Mutations in a nanobody against an Amycolatopsis WXG100 protein

The target was a WXG100 family type VII secretion target from Amycolatopsis.

Target sequence: MDASPDGGTEAAATTFAARAQEATRNLYRQASGLDGGGGLGSAAEVSEVLASLRLLTENVGRSLPELGAWLERRMCAGDLPQREFDAITRSVFDAASALARAQNLTMQLSQELGAAEVASRELMA

Starting nanobody, numbered sequentially along its chain: QVQLVESGGGSVQAGGSLRLSCAASGTTLSEALVGWFRQAPGKEREGVAALYARDGKPYYADSVKGRFTVSLDNAKNTVYLQMNSLKPEDTALYYCAALFRERVGSSSSQYLAYWGQGTQVTVSA

Here is the predicted structure of the unmutated complex.
């Protein structure tokens, strides 16, 4: 049984991110048959996995703006020493720019996974 | 389509003044975090000033504090960088960036980051 995490509130977001990483790694092992995994058993299973991956991708895309907003609030909170401002500003704007591009890519990925799911349903008919 | 266009660069002697403009189209800056950056040849890009437009609170690098002033004109949708008491070490390509979020529907956010092309400032001894 899963024990309570030790990390308190600080660990909650990182714990969920680590669980997502672990789950997707296990999906790969299962689908490929590594370490005695069963592989995929049917077109229906493929379609269900694609549907779940599409939703996972949408959730990743929804999380990215929240990470960017946190970085902005850190910069704007007034708690930062002015001497560190130059480095923090550069890092915040660079990270935010990368996060914005990443969000656009997750939208495109979600669309393609949806198309793959739709096409795979035709194999079940 | 969002664009940021800088203007106001040029050549000036040490001790002089310039005012840079960052005019936005396709969005409003009234909710944005706007940053001014500069990059001199052979150096890393550095943050110069920032303005969180919602509350009007400005932030400055130590090297420019007291000499530069960032401000927003909402009617013109333009952020300014007033640069006084210019020094040769202020010579750089200056550019602006804007960060903001939009909610899209009830469960989605879009994170936006835009960068201008830059305007050259040259300060001669």
């Amino acid at each position: 049984m899963d024990a309570s995490p030790d990390g308190g509130t600080e660990a909650a977001a990182t714990t969920f991110a680590a669980r997502a990483q672990e789950a997707t790694r296990n999906l790969y092992r299962q689908a490929s048959g590594l370490d005695g995994g069963g592989g995929l058993g049917s077109a229906a299973e493929v379609s269900e996995v694609l549907a779940s991956l599409r939703l996972l991708t949408e959730n990743v895309g929804r999380s990215l703006p929240e990470l960017g907003a946190w970085l902005e609030r850190r910069m704007c909170a007034g708690d930062l020493p002015q001497r560190e401002f130059d480095a923090i500003t550069r890092s915040v704007f660079d990270a935010a720019s990368a996060l914005a591009r990443a969000q656009n890519l997750t939208m495109q990925l979600s669309q393609e996974l949806g198309a793959a799911e739709v096409a795979s349903r035709e194999l079940m008919a | 389509q969002v664009q940021l266009v800088e203007s106001g660069g040029g050549s000036v002697q040490a001790g002089g003044s310039l005012r840079l403009s960052c005019a936005a189209s396709g969005t409003t800056l009234s909710e944005a975090l706007v940053g001014w950056f500069r990059q001199a040849p052979g150096k890393e890009r550095e943050g110069v000033a920032a303005l969180y437009a919602r509350d009007g609170k400005p932030y400055y690098a130590d090297s420019v504090k007291g000499r530069f002033t960032v401000s927003l004109d909402n009617a013109k949708n333009t952020v300014y960088l007033q640069m006084n008491s210019l020094k040769p070490e202020d010579t750089a390509l200056y550019y602006c960036a804007a960060l903001f979020r939009e909610r899209v529907g009830s469960s989605s956010s879009q994170y936006l980051a835009y960068w201008g092309q830059g305007t050259q400032v040259t300060v001669s001894a």

All structures and binding outcomes were computed rather than measured.

The first candidate carried Y52K in CDR2, where binder Tyr52 had packed against target Cys76. Evaluating Y52K suggested better predicted binding, and it became the current lead. Lys52 kept the same contact, so packing did not explain the gain, although a positive charge may have suited the nearby acidic target Glu72.

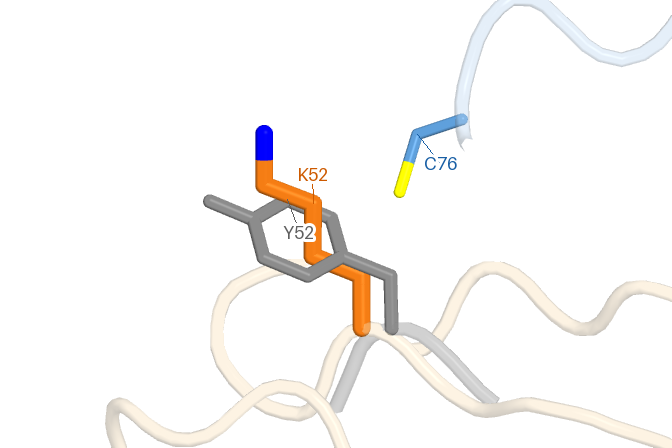
Y52K beside target Cys76, with the old side chain in gray, the new one in orange and the target in blue. Here and below, any dashes link polar atoms that lie close in one sampled model; a bond that most other predictions lack is treated as absent in the text.

L99I/Q110R altered CDR3, where binder Leu99 had rested on target Glu72, Phe93 and Ala96, and binder Gln110 had grazed target Gln103. For this variant, the predicted strength of binding grew, and both mutations were kept. Ile99 retained the same partners, while Arg110 also brushed target Met107. The β-branched isoleucine may have fitted this largely apolar patch more rigidly, but neither mutation was tested alone.

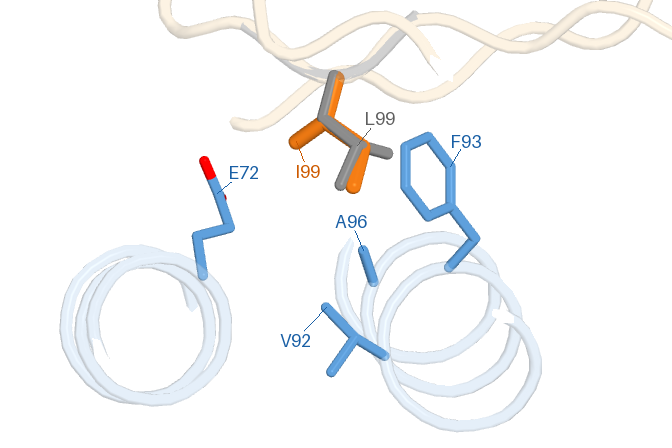
L99I with target Glu72, Val92, Phe93 and Ala96.

In L33W/S108N/R110K/Y111F, binder Leu33 in CDR1 had contacted target Glu72, Met75, Cys76 and Phe93, while binder Ser108 and Arg110 were peripheral. Binder Tyr111 had lain among target Pro65, Gly68, Ala96, Leu99 and Ala100 and hydrogen-bonded to target Glu72. Set against the current lead, the candidate was far inferior in modelled binding. Trp33 bonded to the backbone of target Glu72 but left Phe93, and binder Phe111 lost the hydroxyl bond and some packing. Binder Arg45 also lost its backbone bond to target Arg90, suggesting that the bulky tryptophan may have shifted the nanobody.

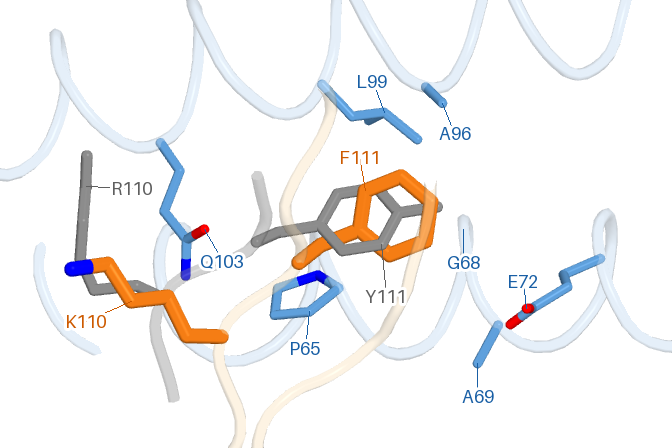
Y111F and R110K with target Pro65, Glu72, Ala96 and Gln103.

V34L/Y59Q/A97P/R101P replaced binder Tyr59, which had hydrogen-bonded to the backbone of target Cys76 and leaned on Cys76 and Phe85. Binder Ala97 and, faintly, Val34 had touched target Phe93, and binder Arg101 had skimmed target Pro65. The candidate was predicted to bind far more loosely than the current lead. Gln59 met target Leu80 and Phe85 but released Cys76, while binder Pro101 reached target Glu72. Losing the tyrosine anchor was a plausible cause, as was backbone strain from the prolines.

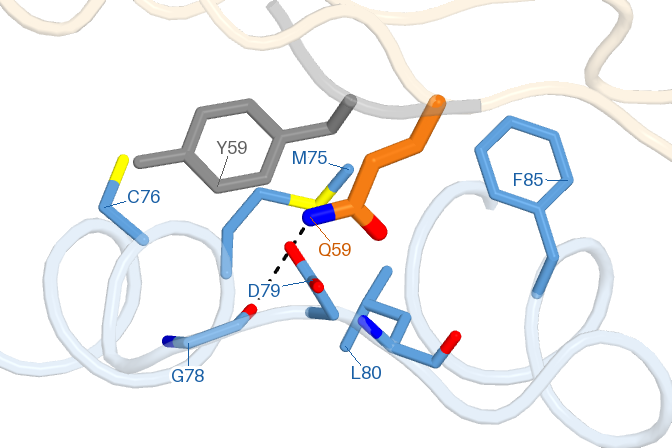
Y59Q with target Cys76, Leu80 and Phe85.

G35T/Y59T changed the same tyrosine along with binder Gly35, which lay just within reach of target Phe93. Following these mutations, the nanobody was expected to bind much less tightly. Thr35 packed against target Phe93, but binder Thr59 held only target Phe85, and binder Trp115 lost its hydrogen bond to target Ser97. Threonine was probably too short to replace the tyrosine, and a side chain at position 35 may have crowded the interface.

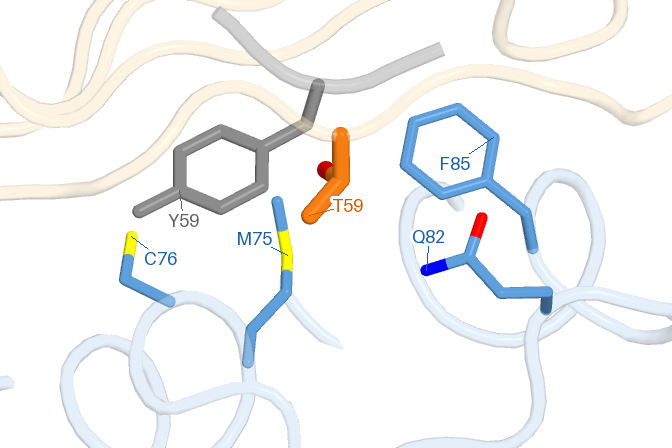
Y59T with target Met75, Cys76, Gln82 and Phe85.

S108M replaced a CDR3 serine that had made only glancing contact with target Arg62. The modelled complex showed essentially unchanged binding, and the mutation was not kept. Met108 settled against target Met107, an apolar contact that was perhaps too exposed to contribute much.

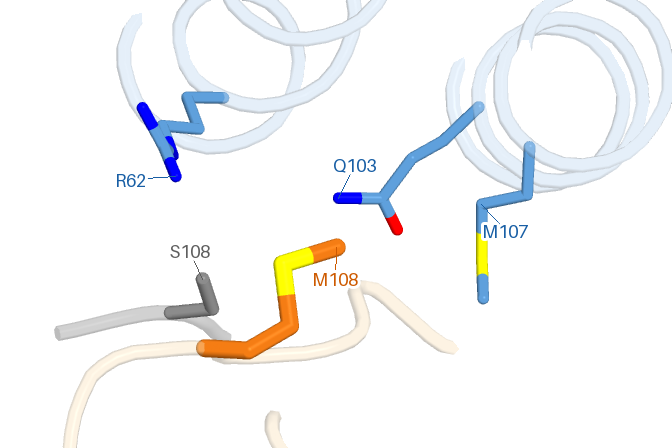
S108M with target Arg62, Gln103 and Met107.

V34I/V104I/Y111I/L112S removed binder Tyr111, the hydrogen-bond partner of target Glu72. Binder Val34 and Leu112 had grazed target Phe93 and Ala100, respectively, and binder Val104 had no lasting contact. The predictions suggested about the same binding, so the current lead stood. Ile111 gave up target Gly68 and Glu72 but kept Pro65, Ala96, Leu99, Ala100 and a backbone bond to Gln103. This implied that apolar packing mattered more here than the tyrosine hydroxyl.

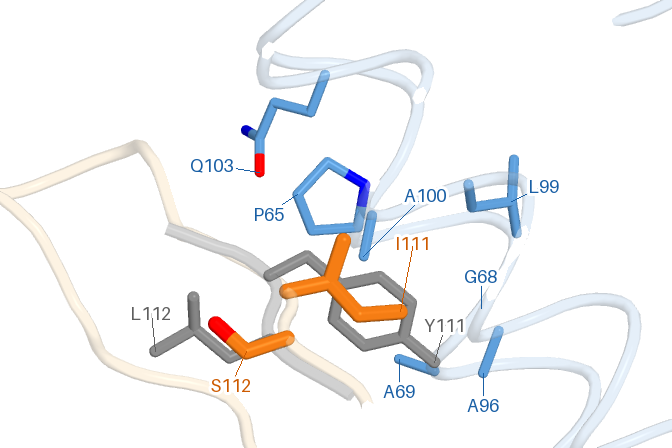
Y111I and L112S with target Pro65, Ala96, Leu99, Ala100 and Gln103.

P58G/R101I/S109R/Y111I repeated that tyrosine replacement in a different combination. Binder Pro58 had no steady partner, Arg101 had skimmed target Pro65, and binder Ser109 had made a backbone hydrogen bond to target Gln103. Predicted binding strengthened, and the candidate became the current lead. Ile101 covered target Gly68 and Ala69, whose small size leaves the helix open to an apolar side chain. Binder Arg109 kept the backbone bond and formed a salt bridge with target Glu66, despite approaching the like-charged target Arg73. Because Y111I had appeared in a neutral candidate, these new contacts were the likelier sources of the gain, though neither was isolated.

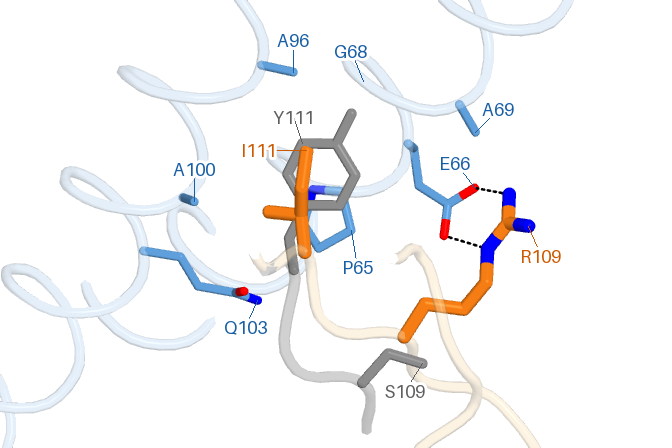
Y111I and S109R with target Pro65, Glu66, Ala96 and Gln103.

V34Y/I101L changed binder Val34, at the margin of target Phe93, and binder Ile101, which sat on target Gly68 and Ala69. Compared with the current lead, its computed binding was inferior. Tyr34 remained marginal, Leu101 traded target Gly68 for Pro65, and binder Ile111 stopped packing against target Gln103. Leucine may have matched the helix surface less well, although a cost from the larger Tyr34 could not be excluded.

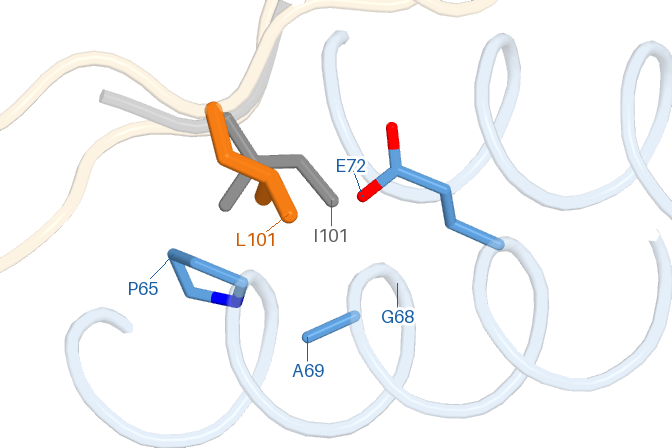
I101L with target Pro65, Gly68, Ala69 and Glu72.

L33F/G35M/I101M/I111L enlarged binder Leu33, then on target Glu72 and Phe93, and nearby binder Gly35. It also replaced the isoleucines facing target Gly68 and Ala96. This nanobody was predicted to be a far looser binder than the current lead. Met35 pressed on target Phe93, while binder Phe33 left that ring for target Met75 and Cys76. Binder Met101 lost target Gly68, and binder Leu111 kept most contacts. Binder Tyr59 and Trp115 also lost interactions, consistent with added CDR1 bulk disturbing the wider fit.

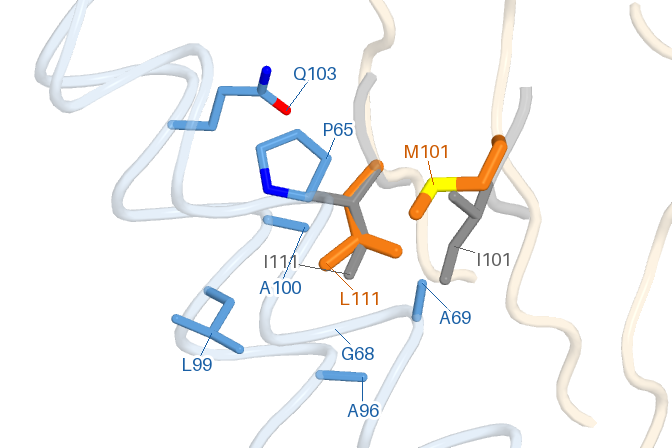
I111L and I101M with target Pro65, Ala69, Ala96 and Gln103.

L33I/I101V made conservative changes to the binder leucine on target Glu72 and Phe93 and the binder isoleucine on target Gly68 and Ala69. With these mutations, the nanobody was expected to bind less tightly. Both new residues kept their partners and added others, but binder Tyr59 lost packing against target Cys76, and binder Arg109 lost its backbone bond to target Gln103. Small changes in shape may thus have unsettled neighbouring anchors.

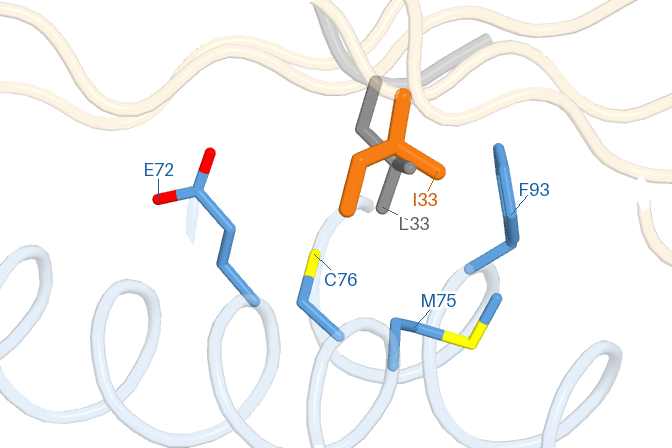
L33I with target Glu72, Met75, Cys76 and Phe93.

L33Y/R109M/R110Q/A113L replaced binder Leu33 on target Phe93, the binder arginine paired with target Glu66, the peripheral binder Arg110, and binder Ala113 on target Ser97. The modelled complex showed severely impaired binding. No reliable binding arrangement emerged, so the new contacts could not be assessed. Crowding and removal of the salt bridge were both possible causes.

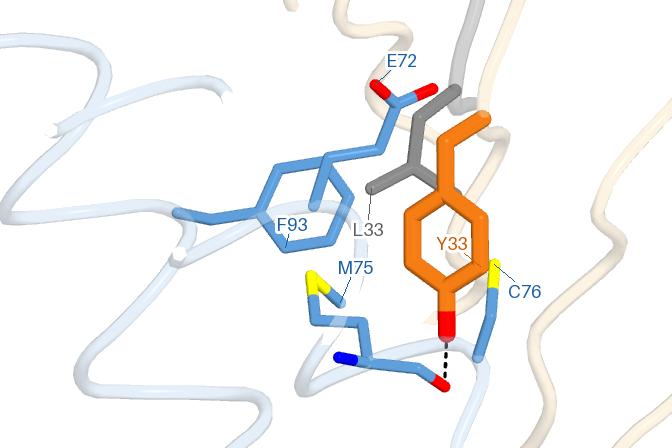
L33Y with target Glu72, Met75, Cys76 and Phe93.

I99Y/R109H changed binder Ile99, which lay against target Phe93 and Ala96, and binder Arg109, the partner of target Glu66. Evaluation suggested much poorer predicted binding. Tyr99 hydrogen-bonded to the backbone of target Gly68, but binder Ile101 lost that residue and binder Ile111 lost target Ala96. Binder His109 touched target Pro65 and formed no salt bridge. The aromatic ring may have displaced its neighbours, compounding the loss of the charge pair.

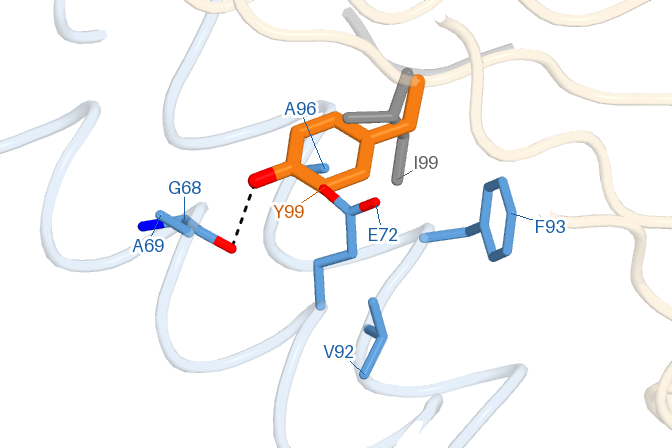
I99Y with target Gly68, Phe93 and Ala96.

E102S/R103P/G105S/L112S involved binder Glu102, Arg103 and Gly105, none of which steadily touched the target, and binder Leu112, which brushed target Ala100. For this variant, the computed strength of binding grew, and it became the current lead. The new residues engaged the target no more than the old ones, leaving the gain unexplained by contacts. Proline and the removal of a glycine may have stiffened CDR3 in a suitable shape.

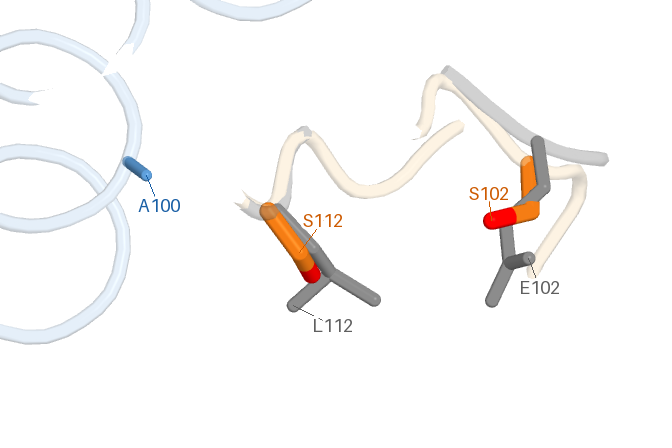
L112S and E102S with target Ala100.

In L33N/A98V/I101F/R109Y, binder Leu33 had contacted target Glu72, Met75 and Phe93, and binder Ala98 had grazed the same phenylalanine. Binder Ile101 had covered target Gly68 and Ala69, and binder Arg109 had paired with target Glu66. Set against the current lead, predicted binding was far inferior. Asn33 hydrogen-bonded to target Glu72 but left Phe93, binder Phe101 spread along the helix, and binder Tyr109 formed no salt bridge. The lost apolar and ionic contacts probably outweighed the additions.

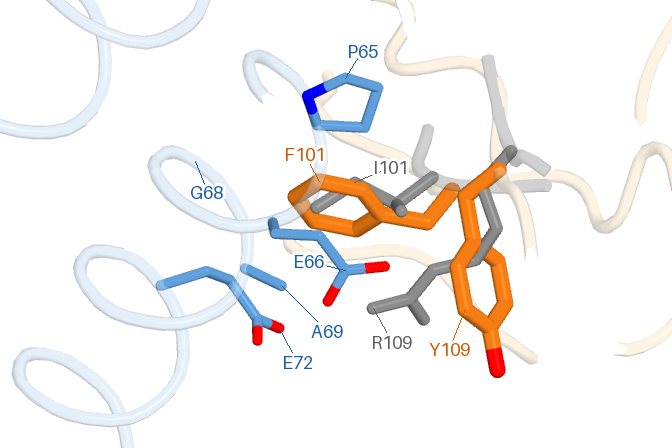
I101F and R109Y with target Pro65, Glu66, Gly68, Ala69 and Glu72.

Y59W/A98Q/R110A/I111H replaced binder Tyr59 on target Cys76 and Phe85, binder Ile111 in the patch around target Leu99 and Ala100, and the lightly engaged binder Ala98 and Arg110. The prediction was for far looser binding than the current lead. Trp59 preserved the packing but not the hydrogen bond, and His111 lost target Leu99, Ala100 and Gln103. A polar imidazole probably suited that apolar patch poorly, and the indole apparently could not stand in for the hydroxyl.

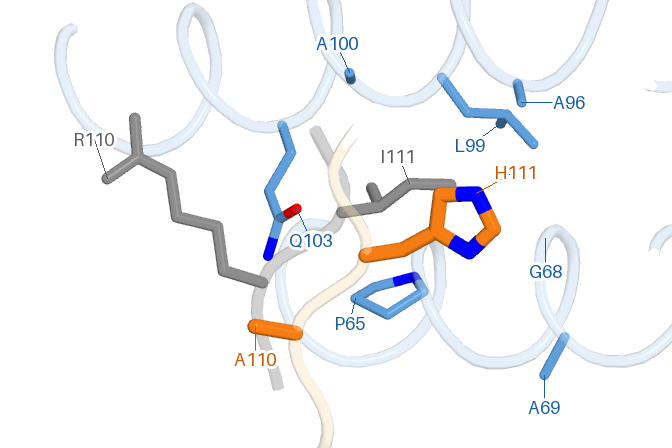
I111H and R110A with target Pro65, Leu99, Ala100 and Gln103.

L33P/Y59L/A98N/A113I changed binder Leu33 and Ala98 by target Phe93, binder Tyr59 on target Cys76, and binder Ala113 on target Ser97. Following these mutations, the nanobody was expected to bind far less tightly. Pro33 lost target Phe93, and binder Leu59 lost target Cys76. Binder Ile113 reached target Phe93, but binder Trp115 no longer bonded to target Ser97. Several anchors seemed to have weakened together, so no single mutation could be blamed.

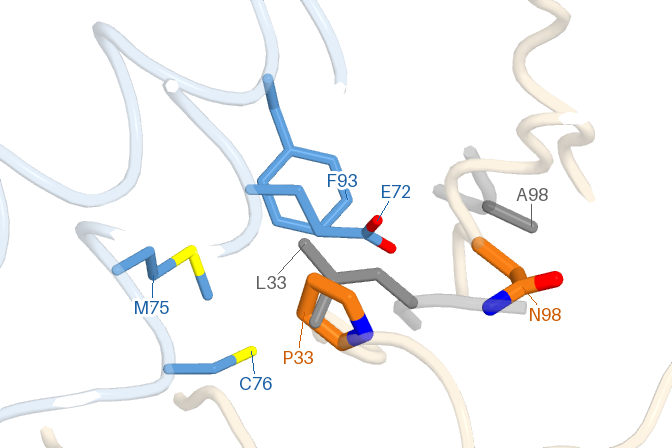
L33P and A98N with target Glu72, Met75, Cys76 and Phe93.

L33F/G35L/I101P/I111F altered binder Leu33 and Gly35 beside target Phe93, binder Ile101 on target Gly68 and Ala69, and binder Ile111 between target Pro65 and Ala100. The computed complex showed greatly impaired binding. The nanobody could not be placed on the target with confidence, so crowding by the larger residues and distortion of CDR3 by proline remained conjectures.

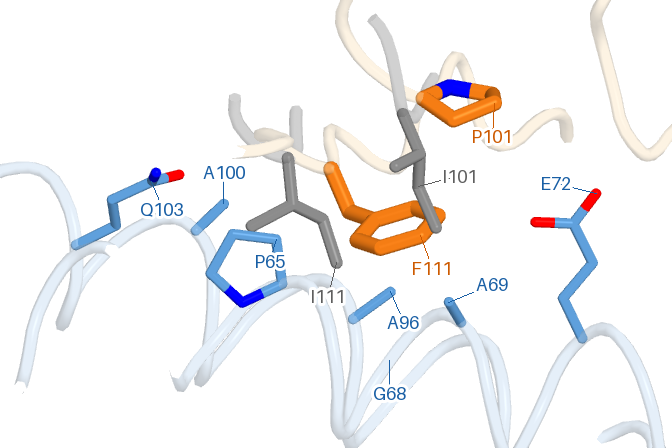
I111F and I101P with target Pro65, Gly68, Ala69, Ala96 and Ala100.

The best design overall combined Y52K, L99I/Q110R, P58G/R101I/S109R/Y111I and E102S/R103P/G105S/L112S. It was predicted to bind far better than the starting nanobody, with a confidently modelled interface.

Final sequence: QVQLVESGGGSVQAGGSLRLSCAASGTTLSEALVGWFRQAPGKEREGVAALKARDGKGYYADSVKGRFTVSLDNAKNTVYLQMNSLKPEDTALYYCAAIFISPVSSSSRRISAYWGQGTQVTVSA

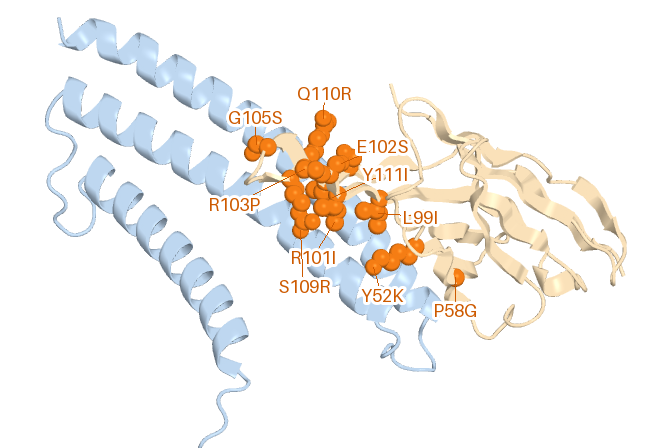
The final complex, with the target in pale blue, the binder in pale orange and side chains that differ from the start as orange spheres.

The predictions favored a binder that surrounded target Phe93 with closely fitting apolar residues, namely binder Leu33, Phe37, Ala97, Ile99 and Trp115. They also favored compact hydrophobic side chains in CDR3, with Ile101 over target Gly68 and Ala69 and binder Ile111 among target Pro65, Ala96, Leu99 and Ala100, where tyrosine also appeared acceptable. The preferred polar anchors joined binder Tyr59 to the backbone of target Cys76, binder Arg109 to target Glu66 and Gln103, binder Arg45 to target Arg90 and Asp94, and binder Trp115 to target Ser97. Lysine at binder position 52 was the only predicted gain traced to a single mutation, while the loosely engaged positions 102 to 105, 108 and 112 tolerated change.

The predictions disfavored candidates that replaced binder Leu33, Tyr59, Ile101 or Arg109, enlarged Gly35, Ala98 or Ala113, or placed tyrosine at position 99 or histidine or phenylalanine at position 111. Those mutations always came in combination, so their individual costs remained uncertain. In general, modelled binding fared better when established anchors were preserved than when new contacts were gained at their expense.